# Side-chain replacements in a minibinder against a DUF2505 protein

The target is a bacterial DUF2505 domain-containing protein.

Target sequence: MPDFRVEHRFDCSEDTYWGRLFFDEEYNRRLFLEYLKFSVFREVKREERDGKVHRVVEAAPPVGDLPGPLKAVVGEGIGYEERGVFDPNRKAYSVEVVPNRLADKIHVRLELSTRPDGPDHCIRVAQGSVSAKIFGVGGLLEKRLIADLEKSYSKSAVFTNRFVAEKGLR

Starting binder: SKSLRDKAIDYLIAFFLLLQFKEEEARETGNEELFRVVEETREKLLGIKEELRRAGNDGEALRRIYAEMERLFREFMARVDEAKAQ

The predicted pose of the binder on its target:
Amino acid sequence: MPDFRVEHRFDCSEDTYWGRLFFDEEYNRRLFLEYLKFSVFREVKREERDGKVHRVVEAAPPVGDLPGPLKAVVGEGIGYEERGVFDPNRKAYSVEVVPNRLADKIHVRLELSTRPDGPDHCIRVAQGSVSAKIFGVGGLLEKRLIADLEKSYSKSAVFTNRFVAEKGLR
Amino acid sequence: SKSLRDKAIDYLIAFFLLLQFKEEEARETGNEELFRVVEETREKLLGIKEELRRAGNDGEALRRIYAEMERLFREFMARVDEAKAQ
């Protein structure tokens, strides 16, 4: 059972989302670096294996919301490596998130999938599990990470619908 | 990421996260004693952060620093419990 699940309606078909947006350089640059203000979003590897697309991304979300003392400790910012596998038969992208720090104690797994909602719309489902096996703070950190993930997916849906309207995609 | 230095850095980060959460709780509940406990502990932990930076890969220093953080954590949690037991 996932620890969280959110759904967002996109103004484009599933085939447009997966075929024209999700792996597209312009979409990802504008979403992550420009809209979400990540300091790093870099695809470091992509390969097709057994009909599935394997992708590794290095990412660093903005640190402007962190308290000053925590910024001082992290030094280089909070970042992670995303290890994803897209299965076109399931229309699903499975993700393991490996943070720069606390990787042996923080375990985040995500799955993005879609289902159709008519010929020109789809529903993107984002769900996952978050475990933080850290003394004293694990449950609080889990809740905070889940809230941040839910917020990020909500923001991405707003951007995505603006992007597809701008490009005239369906 | 199993080196003693990496473990110490991870502990330090986790401890700062704990302080952040307890500070938020103190503000939300208006608990001045809890706020003071967090502030005092943060000051000590910042000193430990500097010790960790200077220690490099000195194993003896790293073990001492790690033990110091463990002691500070136990003291902090006890003080948090006292501050909330009003």

The binding verdicts come from scoring predicted interfaces, so structures and outcomes alike are computed, not measured.

## Along the binder's first helix

The first variant, L18F, was less likely to bind than the starting design, by the model. In the binder's first helix, L18 had rested against V137 in a target loop. With phenylalanine there, the binder could not be placed with confidence, so the new contacts are unknown. Both side chains are hydrophobic, which suggests that the rigid ring's size or shape was the difficulty.

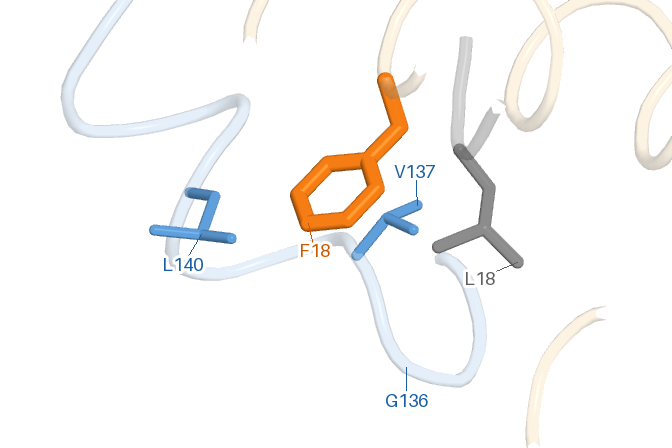
L18F near target G136, V137 and L140, with the old side chain in gray, the new one in orange and the target's residues in blue. Only one of the repeated predictions is pictured each time, with dashes for its possible hydrogen bonds; the text follows the consensus of the predictions, so the two can differ.

L4P scored above the starting design and became the incumbent, the best design so far and the base for further replacements. Neither leucine nor proline made a lasting contact with the target, so the contacts do not explain the gain. Proline disrupts the middle of a helix but is often comfortable in its first turn, where this one sat.

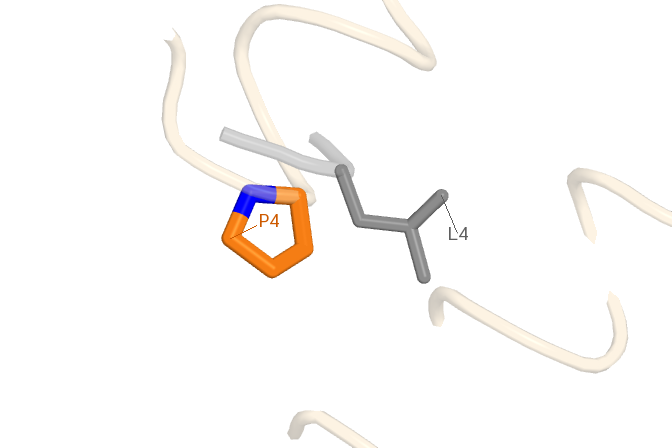
L4P, with no target residue close enough to be drawn.

With F16Q, predicted binding was essentially unchanged, and the incumbent stayed. The binder's F16 had lain against target P69, L70 and V73, whereas glutamine only brushed V73. Elsewhere, binder Q20 gained a contact with target P69, while binder L46 and K49 lost theirs with P69 and V73, respectively. Despite its hydrophobic partners, the ring appeared to be dispensable.

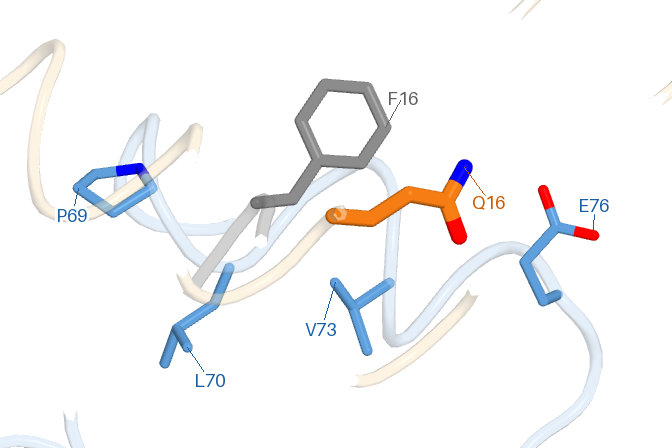
F16Q beside target P69, L70, V73 and E76.

Next came F15Y, which scored far below the incumbent. The binder's F15 had only grazed target F135, and the tyrosine variant gave no reliable pose. Tyrosine adds just a hydroxyl group to the ring, and so marginal a contact does not account for so large a drop.

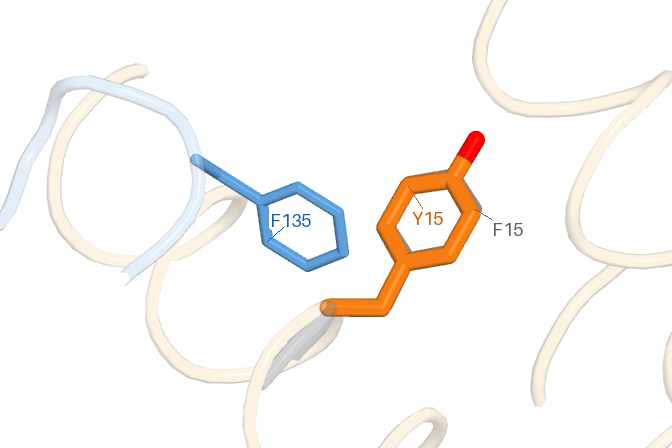
F15Y near target F135, with the variant laid onto the earlier design's pose.

## Facing target residues 67 to 73

Q20S scored about level with the incumbent and was not kept. Glutamine, in the binder's first helix, had leaned on target P67, which the shorter serine scarcely reached. Binder L46 also lost its contact with target P69. Neither contact seemed to contribute much.

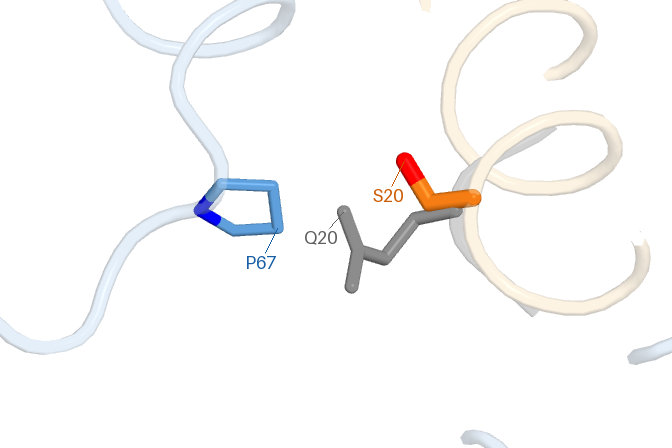
Q20S next to target P67.

The double replacement Q20N/K49R was computed to be unfavorable. Asparagine gave up the contact with target P67. In the binder's second helix, K49 had lain against target A72 and V73; arginine kept V73 and formed a hydrogen bond to the backbone of P69. Binder I13 also gained a contact with target L70. A new hydrogen bond thus did not guarantee a better score, although the decline cannot be assigned to either replacement alone.

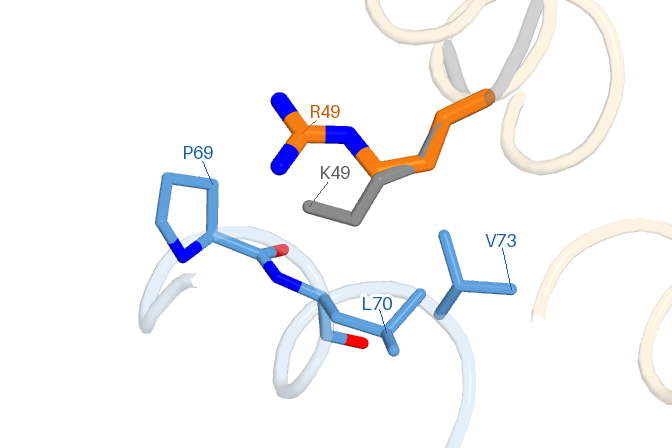
K49R with target P69, L70 and V73, the old binder laid onto the new pose.

Predicted binding was weaker with F16W. Where phenylalanine had met target P69, L70 and V73, tryptophan met P67 and L70, and the binder's pose shifted. Binder I13 came away from target V73, and binder Y11 and A14 from target F135. Since glutamine had been tolerated here, a plausible reading is that the bulky double ring found room at the expense of packing elsewhere on the helix.

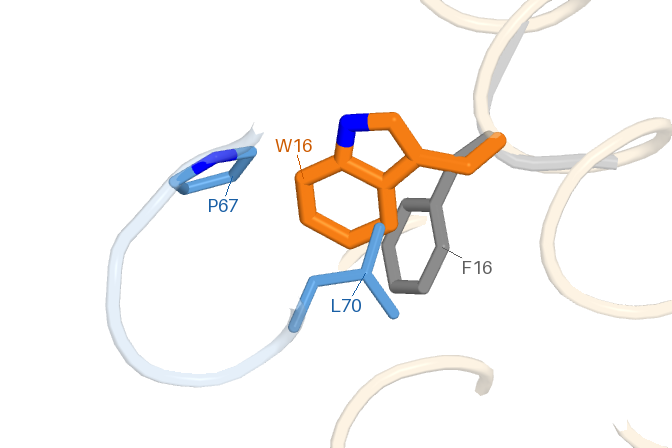
F16W with target P67 and L70, the old binder laid onto the new pose.

## Between the target's F135 loop and L70

A14Y also scored below the incumbent. The binder's small A14 had sat against target F135. Tyrosine reached target I134 and made a hydrogen bond to the F135 backbone, but binder Y11 and F73 both lost their hold on F135. Even the removal of a close approach between two negative charges, binder D10 and target D104, did not compensate. Alanine may suit this spot because it lets its neighbors gather around the target's ring.

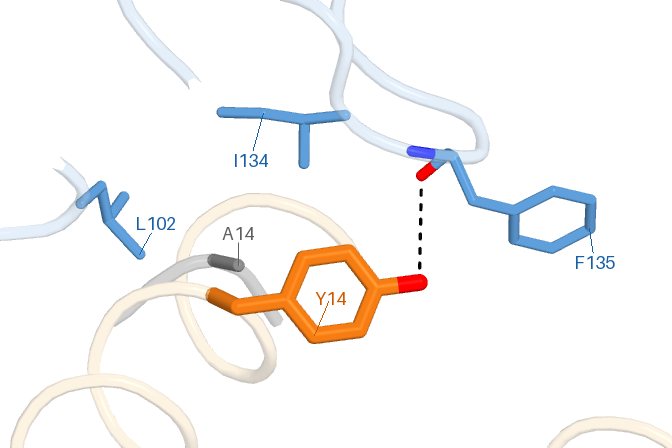
A14Y among target L102, I134 and F135.

By the model, L17I was more likely to bind, and it became the incumbent, carrying P4 with it. Leucine, in the binder's first helix, had made only glancing contact with target L70 and L102. Isoleucine settled against L70, while binder L46 lost its contact with target P69. The two side chains are isomers, but isoleucine branches closer to the backbone, and that shape probably fitted the hydrophobic surface better.

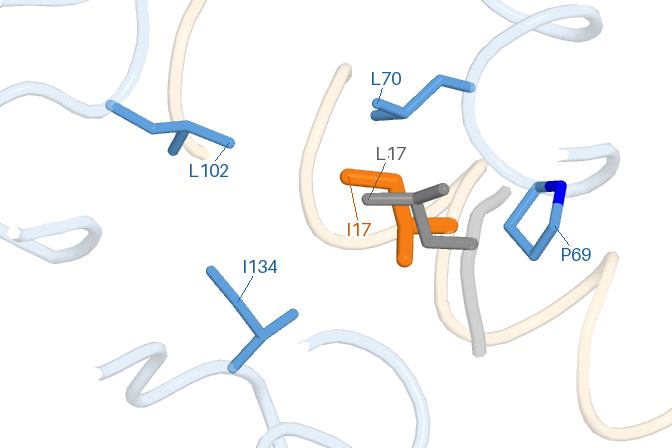
L17I among target P69, L70, L102 and I134.

F16Y left predicted binding about where it was and was set aside. In this incumbent, the binder's F16 rested on target V73, whereas tyrosine had no consistent partner. Binder I17 lost its contact with target L70, and binder D6 gained a backbone hydrogen bond with target R101. These changes may have offset one another, and again the ring's own contact appeared to matter little.

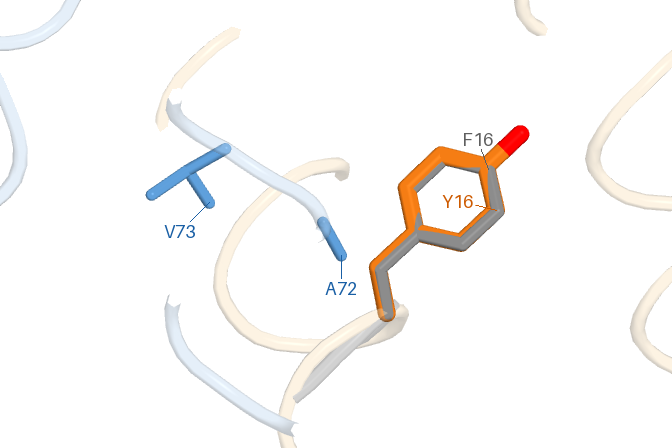
F16Y near target A72 and V73.

## Charged contacts and neighboring packing

The variant E24Q/K49R was computed to be unfavorable. The binder's E24 had formed a salt bridge with R144 in a target helix, which neutral glutamine only skimmed. Binder K49 had no regular partner in this incumbent, and arginine came only lightly against target A72 and E76. Binder L18 also lost its packing on target V137. The missing salt bridge is a tempting explanation, but K49R had appeared in another lower-scoring pair, and neither replacement was tested alone.

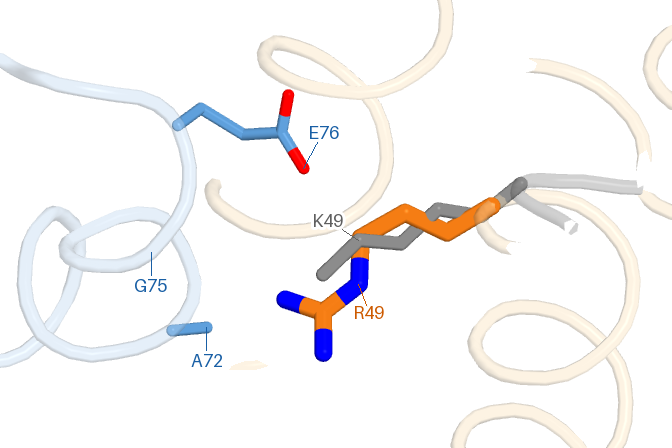
K49R near target A72, G75 and E76.

Q20G/F73R gave stronger predicted binding, and both replacements joined P4 and I17 in the new incumbent. The binder's Q20 had lacked a stable contact at this stage, and glycine just touched target P69. In the binder's third helix, arginine packed against target F135 as phenylalanine had done. Binder A14 gained a contact with target L102, while binder D10 lost its hydrogen bond to that residue's backbone.

Arginine can lay its long chain or its flat, charged end against an aromatic ring, and glycine might have allowed a closer approach to the target. Either could have helped, but the pair must share the credit.

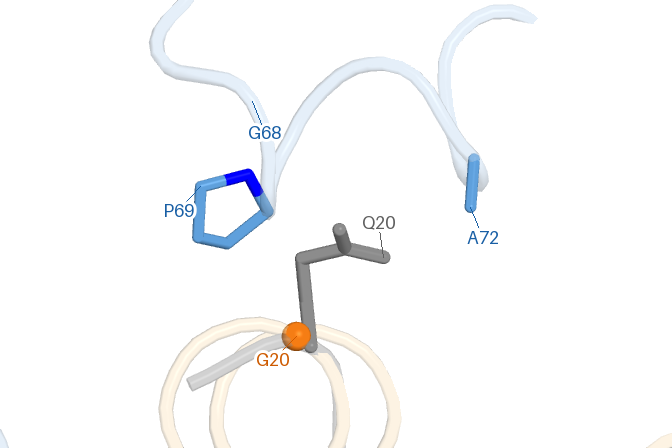
Q20G near target G68, P69 and A72.

D6E/A14I scored far below this incumbent. The binder's D6 had made a salt bridge with target R101, whereas glutamate, with the same charge and a longer reach, held no lasting contact. Binder I9 lost its packing on R101 too. Isoleucine kept alanine's contacts with target L102, I134 and F135 and added K105. The loosened grip on R101, crowding at binder position 14, or both could have been responsible; crowding would agree with the A14Y result.

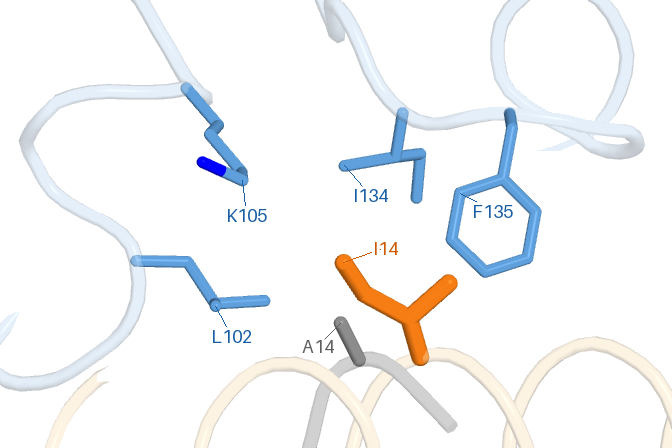
A14I among target L102, K105, I134 and F135.

## The binder's aromatic side chains

With F21W, predicted binding was much weaker. In the binder's first helix, F21 had nestled among target P69, V137, L140, L141 and R144. Tryptophan kept the hydrophobic partners but lost R144, and the salt bridge from binder E24 to R144 disappeared as well. The larger ring probably disturbed the arrangement that let one target arginine both pack against the binder and pair with its acid.

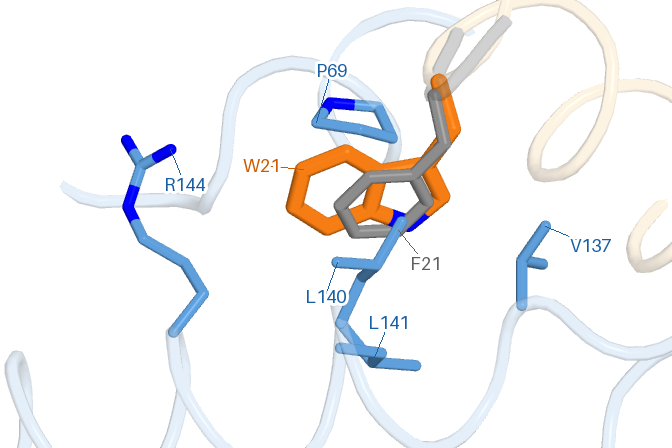
F21W among target P69, V137, L140, L141 and R144.

F16S made no clear difference to the score, so the incumbent remained. Phenylalanine's packing on target V73 gave way to faint serine contacts with P69, A72 and V73. Together with the glutamine and tyrosine variants, this suggested that binder position 16 contributed little, although tryptophan had exceeded its tolerance.

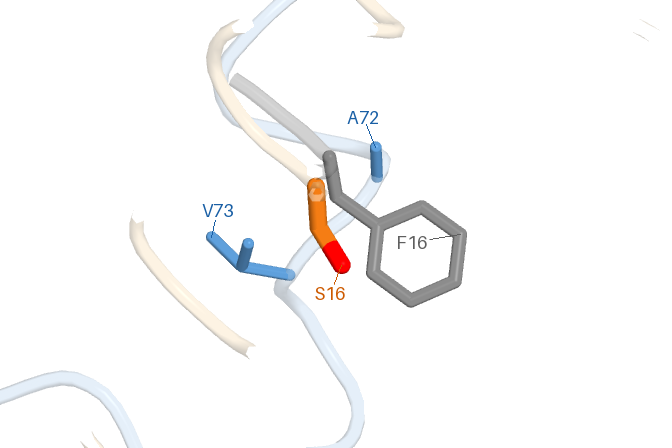
F16S near target A72 and V73.

F15Y, now made on the current incumbent, scored about the same as that design and was not adopted. Both rings only grazed target F135. The same replacement had caused a large drop before the binder carried I17, G20 and R73. Those residues may have made the pose more robust, or the earlier result may have reflected uncertainty in the prediction; the contacts do not settle it.

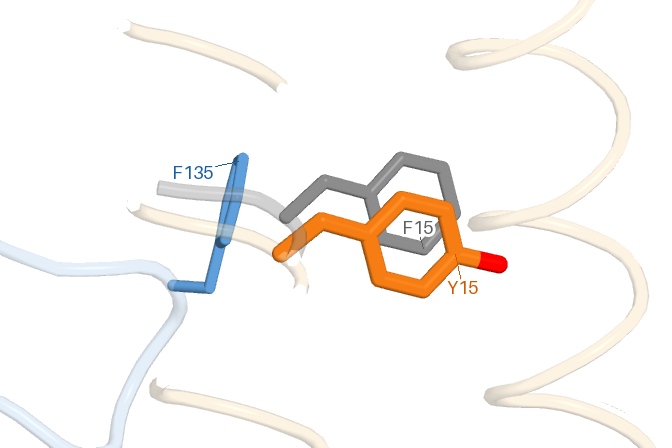
F15Y beside target F135.

## The resulting interface

The best design overall was L4P/L17I/Q20G/F73R. It scored far above the starting design, and its interface was predicted with confidence.

Final binder: SKSPRDKAIDYLIAFFILLGFKEEEARETGNEELFRVVEETREKLLGIKEELRRAGNDGEALRRIYAEMERLRREFMARVDEAKAQ

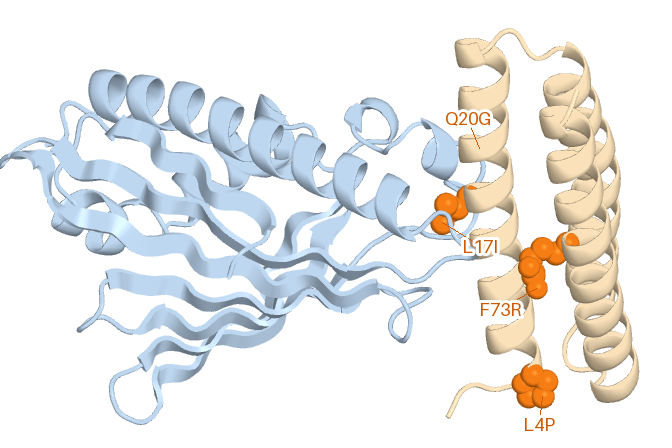
The whole final complex, with the target in pale blue, the binder in pale orange and the side chains that differ from the start as orange spheres.

The predictions favored a binder helix with a closely fitted hydrophobic face. Binder F21 occupied the patch around target V137, L140 and L141, L18 met target F135 and V137, and isoleucine at binder position 17 reached target L70 and I134. A small A14 sat against target L102, I134 and F135, with binder Y11 and R73 also on F135, while binder I9 and I13 lay along target R101. P4 was favored without touching the target, and G20 and R73 were supported only as a pair.

Complementary charges flanked this face in the best-scoring model. Binder D6 and D10 paired with target R101, binder E24 with target R144, binder K2 with target D104, and binder K49 with target E76. Variants that lost the D6 or E24 bridge scored lower, though other changes always accompanied the loss.

Above all, the predictions favored avoiding extra bulk: tyrosine at binder position 14, tryptophan at 16 or 21, and phenylalanine at 18 each weakened predicted binding. Both pairs containing K49R were also unfavorable, and tyrosine at 15 offered no gain. Smaller polar side chains were tolerated at 16 and 20 as single replacements, making those the most forgiving interface positions tested.